# Designing an antibody Fv against a translation elongation factor-like protein

The target is a translation elongation factor-like protein from the Terrabacteria group, possibly a single domain of it.

Target sequence: MTEFQVQGIKVGNVEEFRWRFMDALIRLDMSLRVGDKVQIVGPDTDFRQTIRQIRVYHEKVKRGKPGQRVWVPVEEHVRPGDAVVVISRPEEGPRQRLGSA

Starting Fv, numbered sequentially along each chain: VH: DVQLQESGPSLVKPSQTLSLTCSVTGDSITSYAWSWIRKFPGNRLEYMGYVSDDGFPFYNPSLKSRISITRDTSKNQYYLDLNSVTTEDTATYYCANLGGDYWGQGTLVTVSA VL: DIVLTQSPATLSVTPGNSVSLSCRASQSVRDNLHWYQQKSHESPRLLIKAANTLQSGIPSRFSGSGSGTDFTLSINSVETEDFGMYFCQQVKKLPFTFGGGTKLEIK

This is the structural model for those sequences.
């Protein structure tokens, strides 16, 4: 089984958290994708989760792009300024070993 | 003016699926994320999970293999399904918004042969 | 899961006296702690949001304090309608666990 480790790449910072929906607005400097495993970290924030959804305005997208603000569900409360770091990104498709070698 | 009402059976047999409905009035179901919470005999509360405003759920890991929380925005309702129940699932079940501002009255579900 | 420990389990008080109820978290939840009251045969009622924010319609004799791991619900001059169960809930990290409750009863 081949597993890629994405180096810890900071992709953005939290700008806002909405307690009524348990989601965060993230300003992106780098791409963020559905399926990414991230670490969200700040002075009193440190946890990991898989990104299950990304919204730009009101639309679900598979990828948030640099320069966008995106809404992302979070499993813990976050604070403005917390960094979002991609720590692994799964390969697309379940057959990464199709025998093409 | 937001009001929640649980409905469903009060008696379920072991091994069956417990299915409950929460009907929401006074606002659109898309205005909140919605939780299920249960209270066991002896006053212990358990957070079961929620469904987001776009239908994406979170489940308490203690229930993950057995629980499903869904919604129907056209009916302004959300639902709990708990599979393979035992007598230990006997509890009063509450629907509530994620923030805890609004709660239903609760419905007692007894699991008994 | 974050464990919330409430103490005392039962608190007997004469109406007119003041009380404090404790809730302690197994790890920091900052201010992400709610307090509920539940009377017999009723649903929980949110009293305090985010450690210290009194909810609309809740009497001012209720107040909340604390942050991190140690939280207190205070009731100044307890009234007869205040008797019942009190629960804390952490809302920092899913699942949003509850404390075991404190029963406030007439002495």
């Amino acid at each position: 089984m081949t597993e890629f480790q994405v180096q810890g790449i900071k992709v953005g910072n939290v700008e806002e958290f909405r307690w009524r929906f348990m989601d965060a607005l993230i300003r992106l400097d780098m791409s963020l994708r559905v399926g990414d495993k991230v670490q969200i970290v700040g002075p009193d924030t440190d946890f990991r989760q898989t990104i299950r959804q990304i919204r730009v305005y009101h639309e679900k997208v598979k990828r948030g792009k640099p320069g966008q603000r995106v809404w992302v569900p979070v499993e813990e409360h976050v604070r403005p300024g917390d960094a979002v770091v991609v720590i692994s990104r799964p390969e697309e498709g379940p057959r990464q070993r199709l025998g093409s070698a | 003016d937001v009001q929640l009402q649980e409905s469903g059976p009060s008696l379920v047999k072991p091994s069956q699926t417990l299915s409950l409905t929460c009907s929401v009035t006074g606002d659109s179901i898309t205005s909140y994320a919605w939780s299920w919470i249960r209270k066991f005999p002896g006053n212990r509360l358990e957070y079961m999970g929620y469904v987001s405003d776009d239908g994406f759920p979170f489940y308490n890991p203690s229930l993950k293999s057995r629980i499903s929380i869904t919604r129907d925005t056209s009916k302004n309702q959300y639902y709990l399904d708990l599979n393979s129940v035992t007598t230990e699932d006997t509890a009063t079940y509450y629907c509530a918004n994620l923030g805890g501002d609004y709660w239903g009255q609760g419905t007692l579900v007894t699991v008994s042969a | 899961d974050i464990v919330l420990t409430q103490s005392p389990a039962t608190l007997s008080v004469t109406p007119g006296n003041s009380v404090s109820l404790s809730c302690r978290a197994s790890q920091s939840v900052r201010d992400n702690l709610h307090w509920y009251q539940q009377k017999s045969h009723e649903s929980p009622r949110l009293l305090i949001k985010a450690a210290n924010t009194l909810q609309s319609g809740i009497p001012s004799r209720f107040s909340g304090s604390g942050s991190g791991t140690d939280f207190t619900l205070s009731i100044n001059s307890v009234e007869t309608e205040d008797f019942g169960m009190y629960f804390c809930q952490q809302v920092k990290k899913l699942p949003f666990t509850f404390g075991g409750g404190t029963k406030l009863e007439i002495k």

All structures and binding outcomes here are computed predictions, not measurements.

## Round 1

Heavy Y32 grazes target R20 and F21. If the binder undergoes heavy Y32->R, its complex with the target is predicted to form less readily. The variant has no reliable pose, though placing a positive charge near R20 plausibly causes repulsion. The starting design stays.

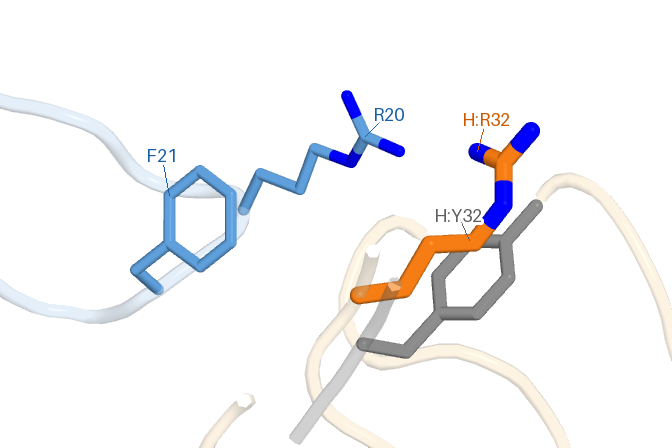
Heavy Y32->R beside target R20 and F21, with the old side chain gray, the new one orange and target residues blue. Dashes in these pictures mark polar contacts in a single prediction; some don't hold up in repeat predictions, and the text doesn't count them.

## Round 2

Heavy D54 hydrogen-bonds to target Q53, lies against R55 and K60, and forms a salt bridge with R55. Heavy D54->S is predicted to be strongly favorable for binding, and is carried forward.

Serine keeps the Q53 bond and R55 contact but gives up the salt bridge and K60. Nearby, the heavy P57 backbone bonds to target R52, and heavy D53 pairs with target R18, despite approaching the like-charged D23. A small, neutral residue probably lets the loop settle better, outweighing the lost charge pair.

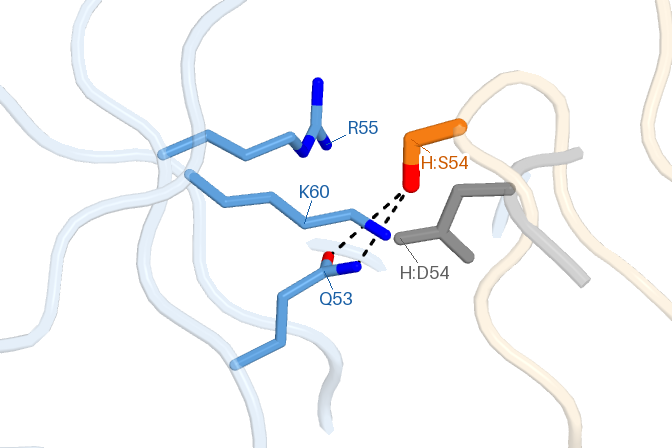
Heavy D54->S with target Q53, R55 and K60.

## Round 3

The mutations are heavy S54->H, heavy G99->L and light K92->Y. The serine contacts target Q53 and R55, the glycine brushes W19 and R20, and the lysine pairs with E76 while bonding backbone to backbone with H77.

Predicted affinity falls sharply, and the set is dropped. No dependable pose emerges. Crowding at heavy 54 or losing the E76 salt bridge could be responsible, but the mutations cannot be separated.

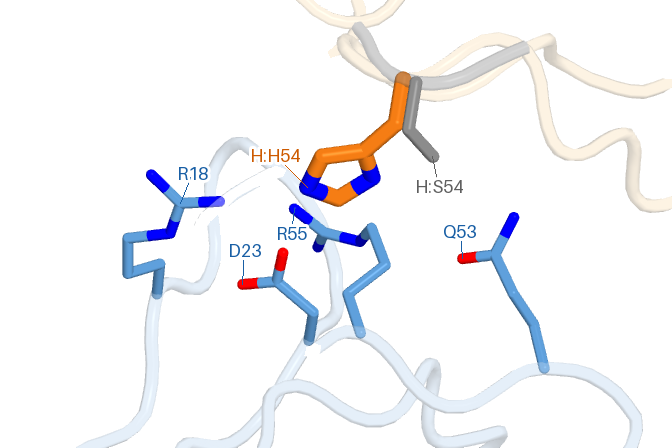
Heavy S54->H, laid onto the earlier design's pose, with target R18, D23, Q53 and R55.

## Round 4

Under evaluation are heavy F56->L, heavy L98->R and light K93->R. The phenylalanine rests on target R52, Q53 and P73, the leucine on R20, F21 and M22, and the lysine forms a salt bridge with E76.

The result is a much looser predicted binder than the best design so far, and is discarded. Its pose is uncertain. One suspect is arginine at heavy 98, which brings charge to a greasy patch beside target R20.

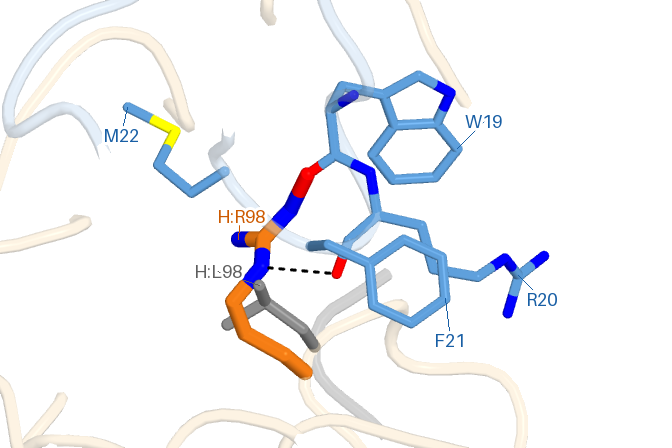
Heavy L98->R with target W19, R20, F21 and M22.

## Round 5

This round combines heavy S52->N, heavy G99->L and light N32->L. The serine has no steady contact, the glycine skims target W19 and R20, and the asparagine hydrogen-bonds to H77. Next to the best design so far, the variant is predicted to bind better, so all three are kept.

Heavy L99 now packs against target W19 and R20, and light L32 against W19 and H77, while heavy N52 only brushes F21 and D23. Light V91 also reaches W19 and heavy Y50 reaches M22. Covering more hydrophobic surface probably repays the lost H77 hydrogen bonds and a lost salt bridge between heavy D101 and target R20. Heavy G99->L alone is thus unlikely to explain round 3.

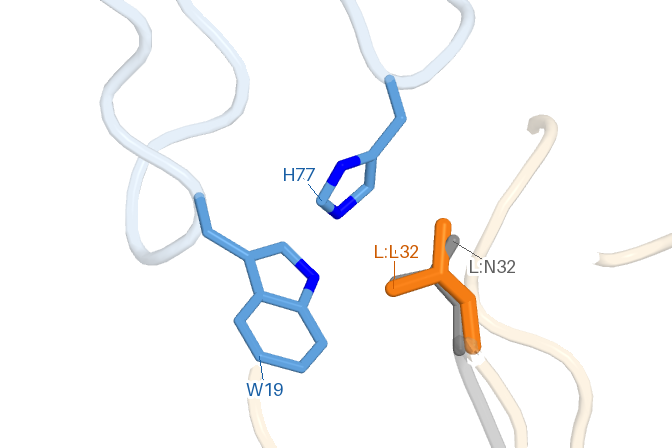
Light N32->L with target W19 and H77.

## Round 6

Heavy S54->R and F56->L alter the contacts with target R52, Q53, R55 and P73. Heavy L98->W alters those with R20, F21 and M22, and light K92->R those with E76 and H77. With these mutations, the complex is expected to form far less readily, and none is kept.

Heavy R54 sits against the like-charged target R55, and heavy L56 loses Q53. Heavy W98 reaches W19 but leaves R20 and F21. Light R92 trades E76 and H77 for a bond to the D44 backbone. Repulsion and lost contacts probably share the blame.

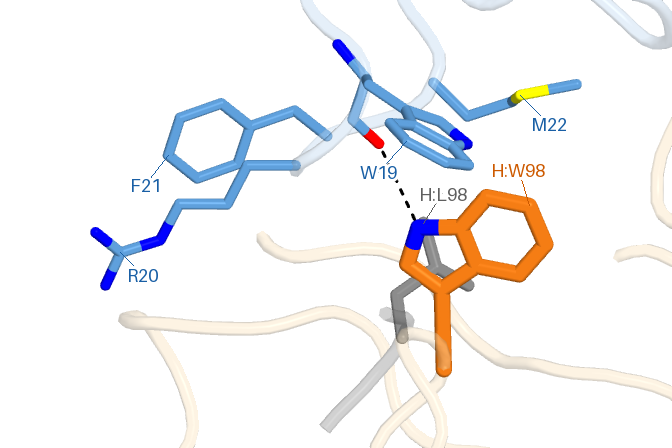
Heavy L98->W with target W19, R20, F21 and M22.

## Round 7

Here the mutations are heavy F56->Y, P57->A and L99->I, with light R30->L. The phenylalanine touches target R52, Q53 and P73, the proline nothing steadily, and the leucine W19 and R20. The arginine pairs with target D44 but lies near R79. The set is predicted to be favorable for binding and is carried forward.

Heavy Y56 retains Q53 and P73, heavy I99 retains R20, and heavy A57 makes no steady contact. Light L30 rests on D44, with neither the salt bridge nor the repulsion from R79. The heavy S54 backbone gains a bond to target K60. Charge relief and loop adjustment may offset the reduced packing on W19, but no mutation can be credited alone.

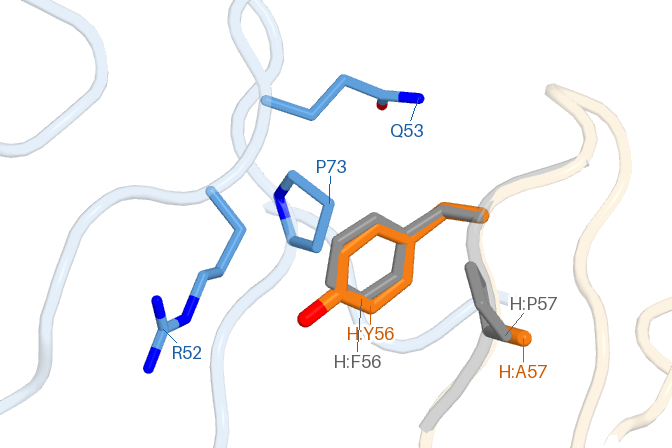
Heavy F56->Y and P57->A with target R52, Q53 and P73.

## Round 8

Heavy N52->S, light D31->E and light L32->F come together. The asparagine grazes target F21, the aspartate has no steady partner, and the leucine lies on H77. Predicted affinity is roughly maintained, and the best design so far stands.

Heavy S52 makes no steady contact, light E31 forms a salt bridge with target R79, and light F32 touches both W19 and H77. Light L94, however, loses M22, so gains and losses may cancel.

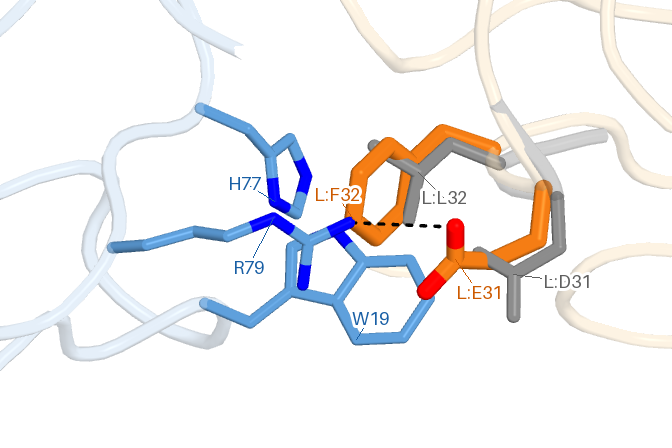
Light L32->F and D31->E with target W19, H77 and R79.

## Round 9

Light H34 packs against target W19, and light H34->Y is evaluated alone. The result is predicted to be about as tight a binder as the best design so far, and is not adopted.

Tyrosine only skims W19, and light K49 loses it. Heavy N52 gains a bond to the target F21 backbone while heavy S54 loses its bond to K60. The larger ring seems merely to redistribute contacts.

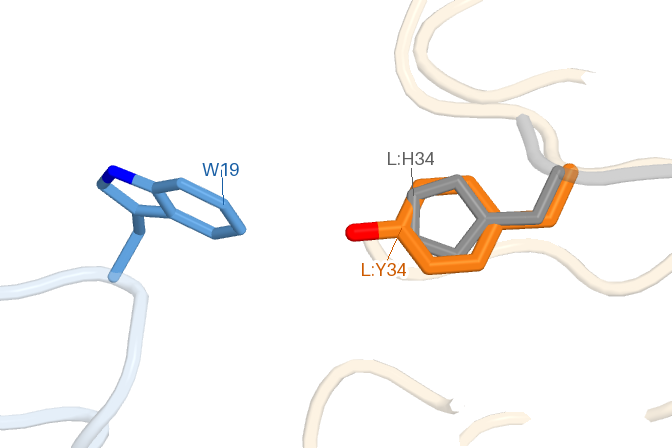
Light H34->Y beside target W19.

## Round 10

The heavy chain receives S31->Y, Y50->S, Y56->D and L98->F. In order, the old residues graze target F21, touch M22, rest on Q53 and P73, and cover F21 and M22.

Next to the best design so far, this variant is predicted to bind much worse and is set aside. It cannot be placed with confidence. Removing two aromatic rings while reshaping heavy 98 plausibly disrupts the hydrophobic center of the interface.

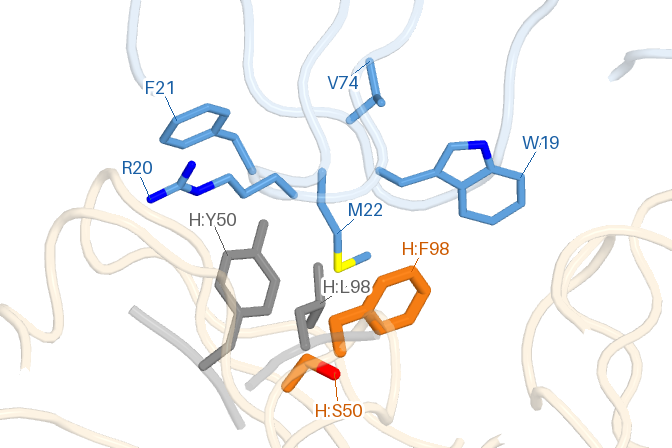
Heavy L98->F and Y50->S with target W19, R20, F21, M22 and V74.

## Round 11

Light L32 leans on target H77. After light L32->A, the complex is expected to form about as readily, so leucine stays.

Alanine touches target W19 instead, as do light D31 and V91, and the V91 backbone bonds to H77. Meanwhile heavy L98 loses F21 and M22, and light K49 loses W19. Neighbors apparently compensate, which with round 8 suggests that light 32 tolerates varied sizes.

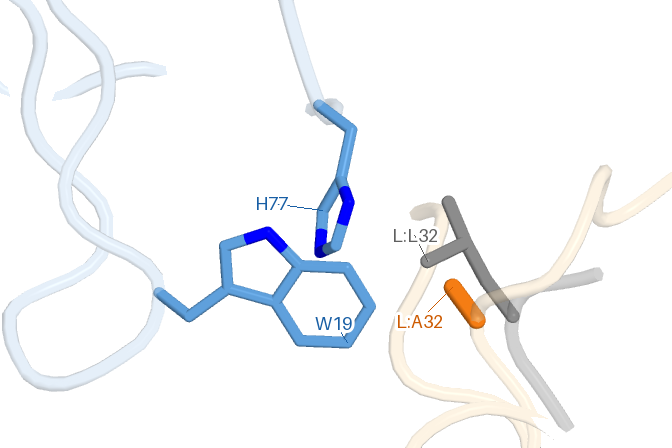
Light L32->A with target W19 and H77.

## Round 12

The mutations are heavy Y32->W, S54->A and Y56->F. The first residue brushes target F21, the second contacts Q53, R55 and K60, and the third lies on Q53 and P73. Together they are predicted to be about neutral for binding, and are not kept.

Heavy W32 packs on target R20 as heavy I99 loses it, and heavy F56 adds R52. Heavy A54 gives up the Q53 hydrogen bond but keeps R55 and K60, suggesting that small size matters more here than the hydroxyl.

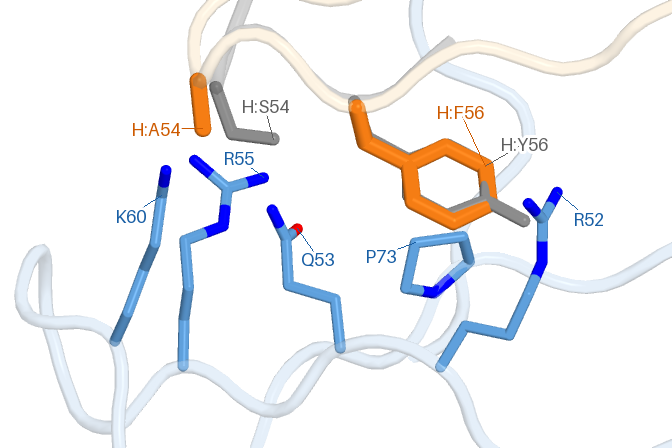
Heavy Y56->F and S54->A with target R52, Q53, R55, K60 and P73.

## Round 13

Heavy Y32->D and N52->D replace residues that graze target F21, while heavy Y56->F changes the ring on Q53 and P73. Predicted affinity holds about steady, leaving the best design so far unchanged.

Heavy D32 and D101 form salt bridges with target R20, heavy F56 adds R52, and heavy D52 has no steady partner. Heavy Y50 loses M22, heavy L98 loses F21, and light L32 takes over W19 from light H34. The new charge pairs may only balance the lost packing.

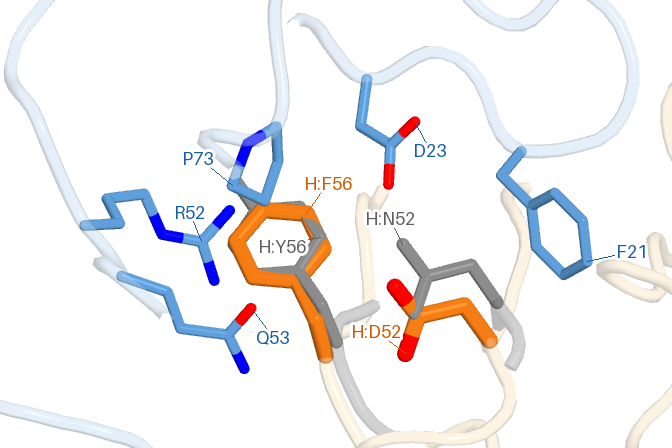
Heavy Y56->F and N52->D with target F21, D23, R52, Q53 and P73.

## Round 14

Under evaluation are heavy A33->M and I99->T, at target F21 and R20, and light K49->T and L94->I, at W19 and at M22 and E75. The result is a far looser predicted binder than the best design so far, and is dropped.

Heavy M33 still touches F21, and heavy T99 touches W19 and R20. Light T49 loses W19, and light I94 keeps only its backbone bond to E75. Heavy S54 also loses R55 and K60, and heavy Y56 loses P73. These scattered losses suggest a poorer overall fit.

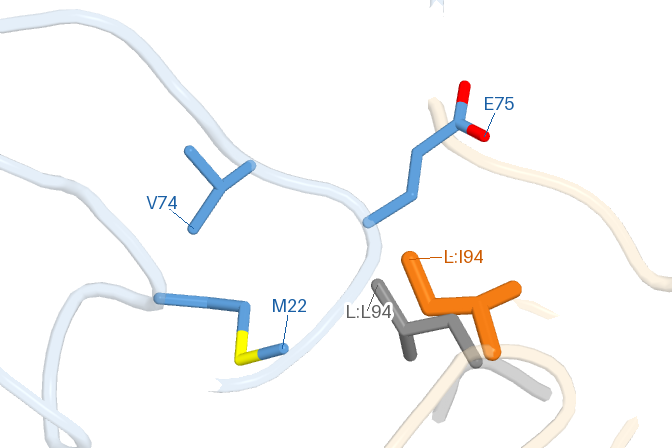
Light L94->I with target M22, V74 and E75.

## Round 15

Heavy D53->Y, heavy I99->Q and light L30->Y replace residues resting on target F21, R20 and D44, respectively. Next to the best design so far, the variant is predicted to bind much worse and is not retained.

Heavy Y53 keeps F21, reaches R55 and hydrogen-bonds to R18. Heavy Q99 touches W19 and R20, and light Y30 stays on D44. Heavy S54 loses K60, heavy L98 loses F21 and light H34 loses W19, but the contacts do not clearly explain so large a drop.

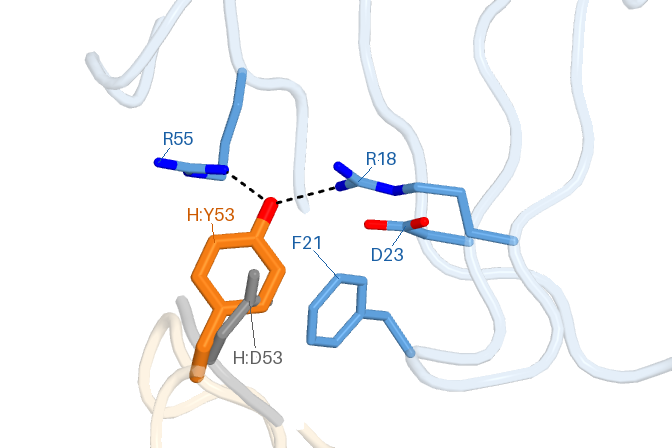
Heavy D53->Y with target R18, F21, D23 and R55.

## What this target wants from a binder

The best design overall comes from round 7 and is predicted to bind far better than the start, with a confidently modelled interface. It carries heavy S52->N, D54->S, F56->Y, P57->A and G99->I, plus light R30->L and N32->L.

Final sequence: VH: DVQLQESGPSLVKPSQTLSLTCSVTGDSITSYAWSWIRKFPGNRLEYMGYVNDSGYAFYNPSLKSRISITRDTSKNQYYLDLNSVTTEDTATYYCANLIGDYWGQGTLVTVSA VL: DIVLTQSPATLSVTPGNSVSLSCRASQSVLDLLHWYQQKSHESPRLLIKAANTLQSGIPSRFSGSGSGTDFTLSINSVETEDFGMYFCQQVKKLPFTFGGGTKLEIK

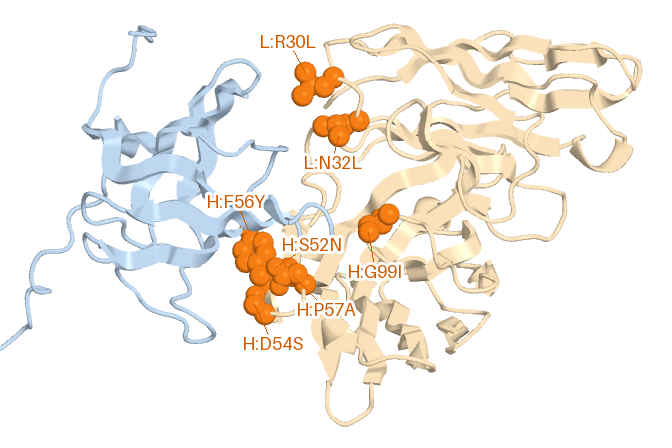
The final complex, with the target pale blue, the binder pale orange and side chains that differ from the start as orange spheres.

The predictions favor largely hydrophobic cover for target W19 through M22. Heavy A33, Y50, D53, L98 and I99 and light H34, K49, L94 and F96 line this stretch. Leucine at heavy 98 and an aliphatic residue at heavy 99 look preferable, though they were only varied in combinations.

Against target Q53, R55, K60 and P73, the models favor a small, neutral heavy 54, the clearest single gain, and an aromatic heavy 56. At target E75 through H77, they support keeping light K92 and K93 beside E76, along with the backbone bonds of light K92 and L94. Leucine suits light 30 beside target D44, while light 32 is permissive.

The predictions argue against positive charge near target R20 or R55, bulk at heavy 54, and stripping aromatic rings from the interface. Extra salt bridges bring no net predicted gain where packing is lost alongside them.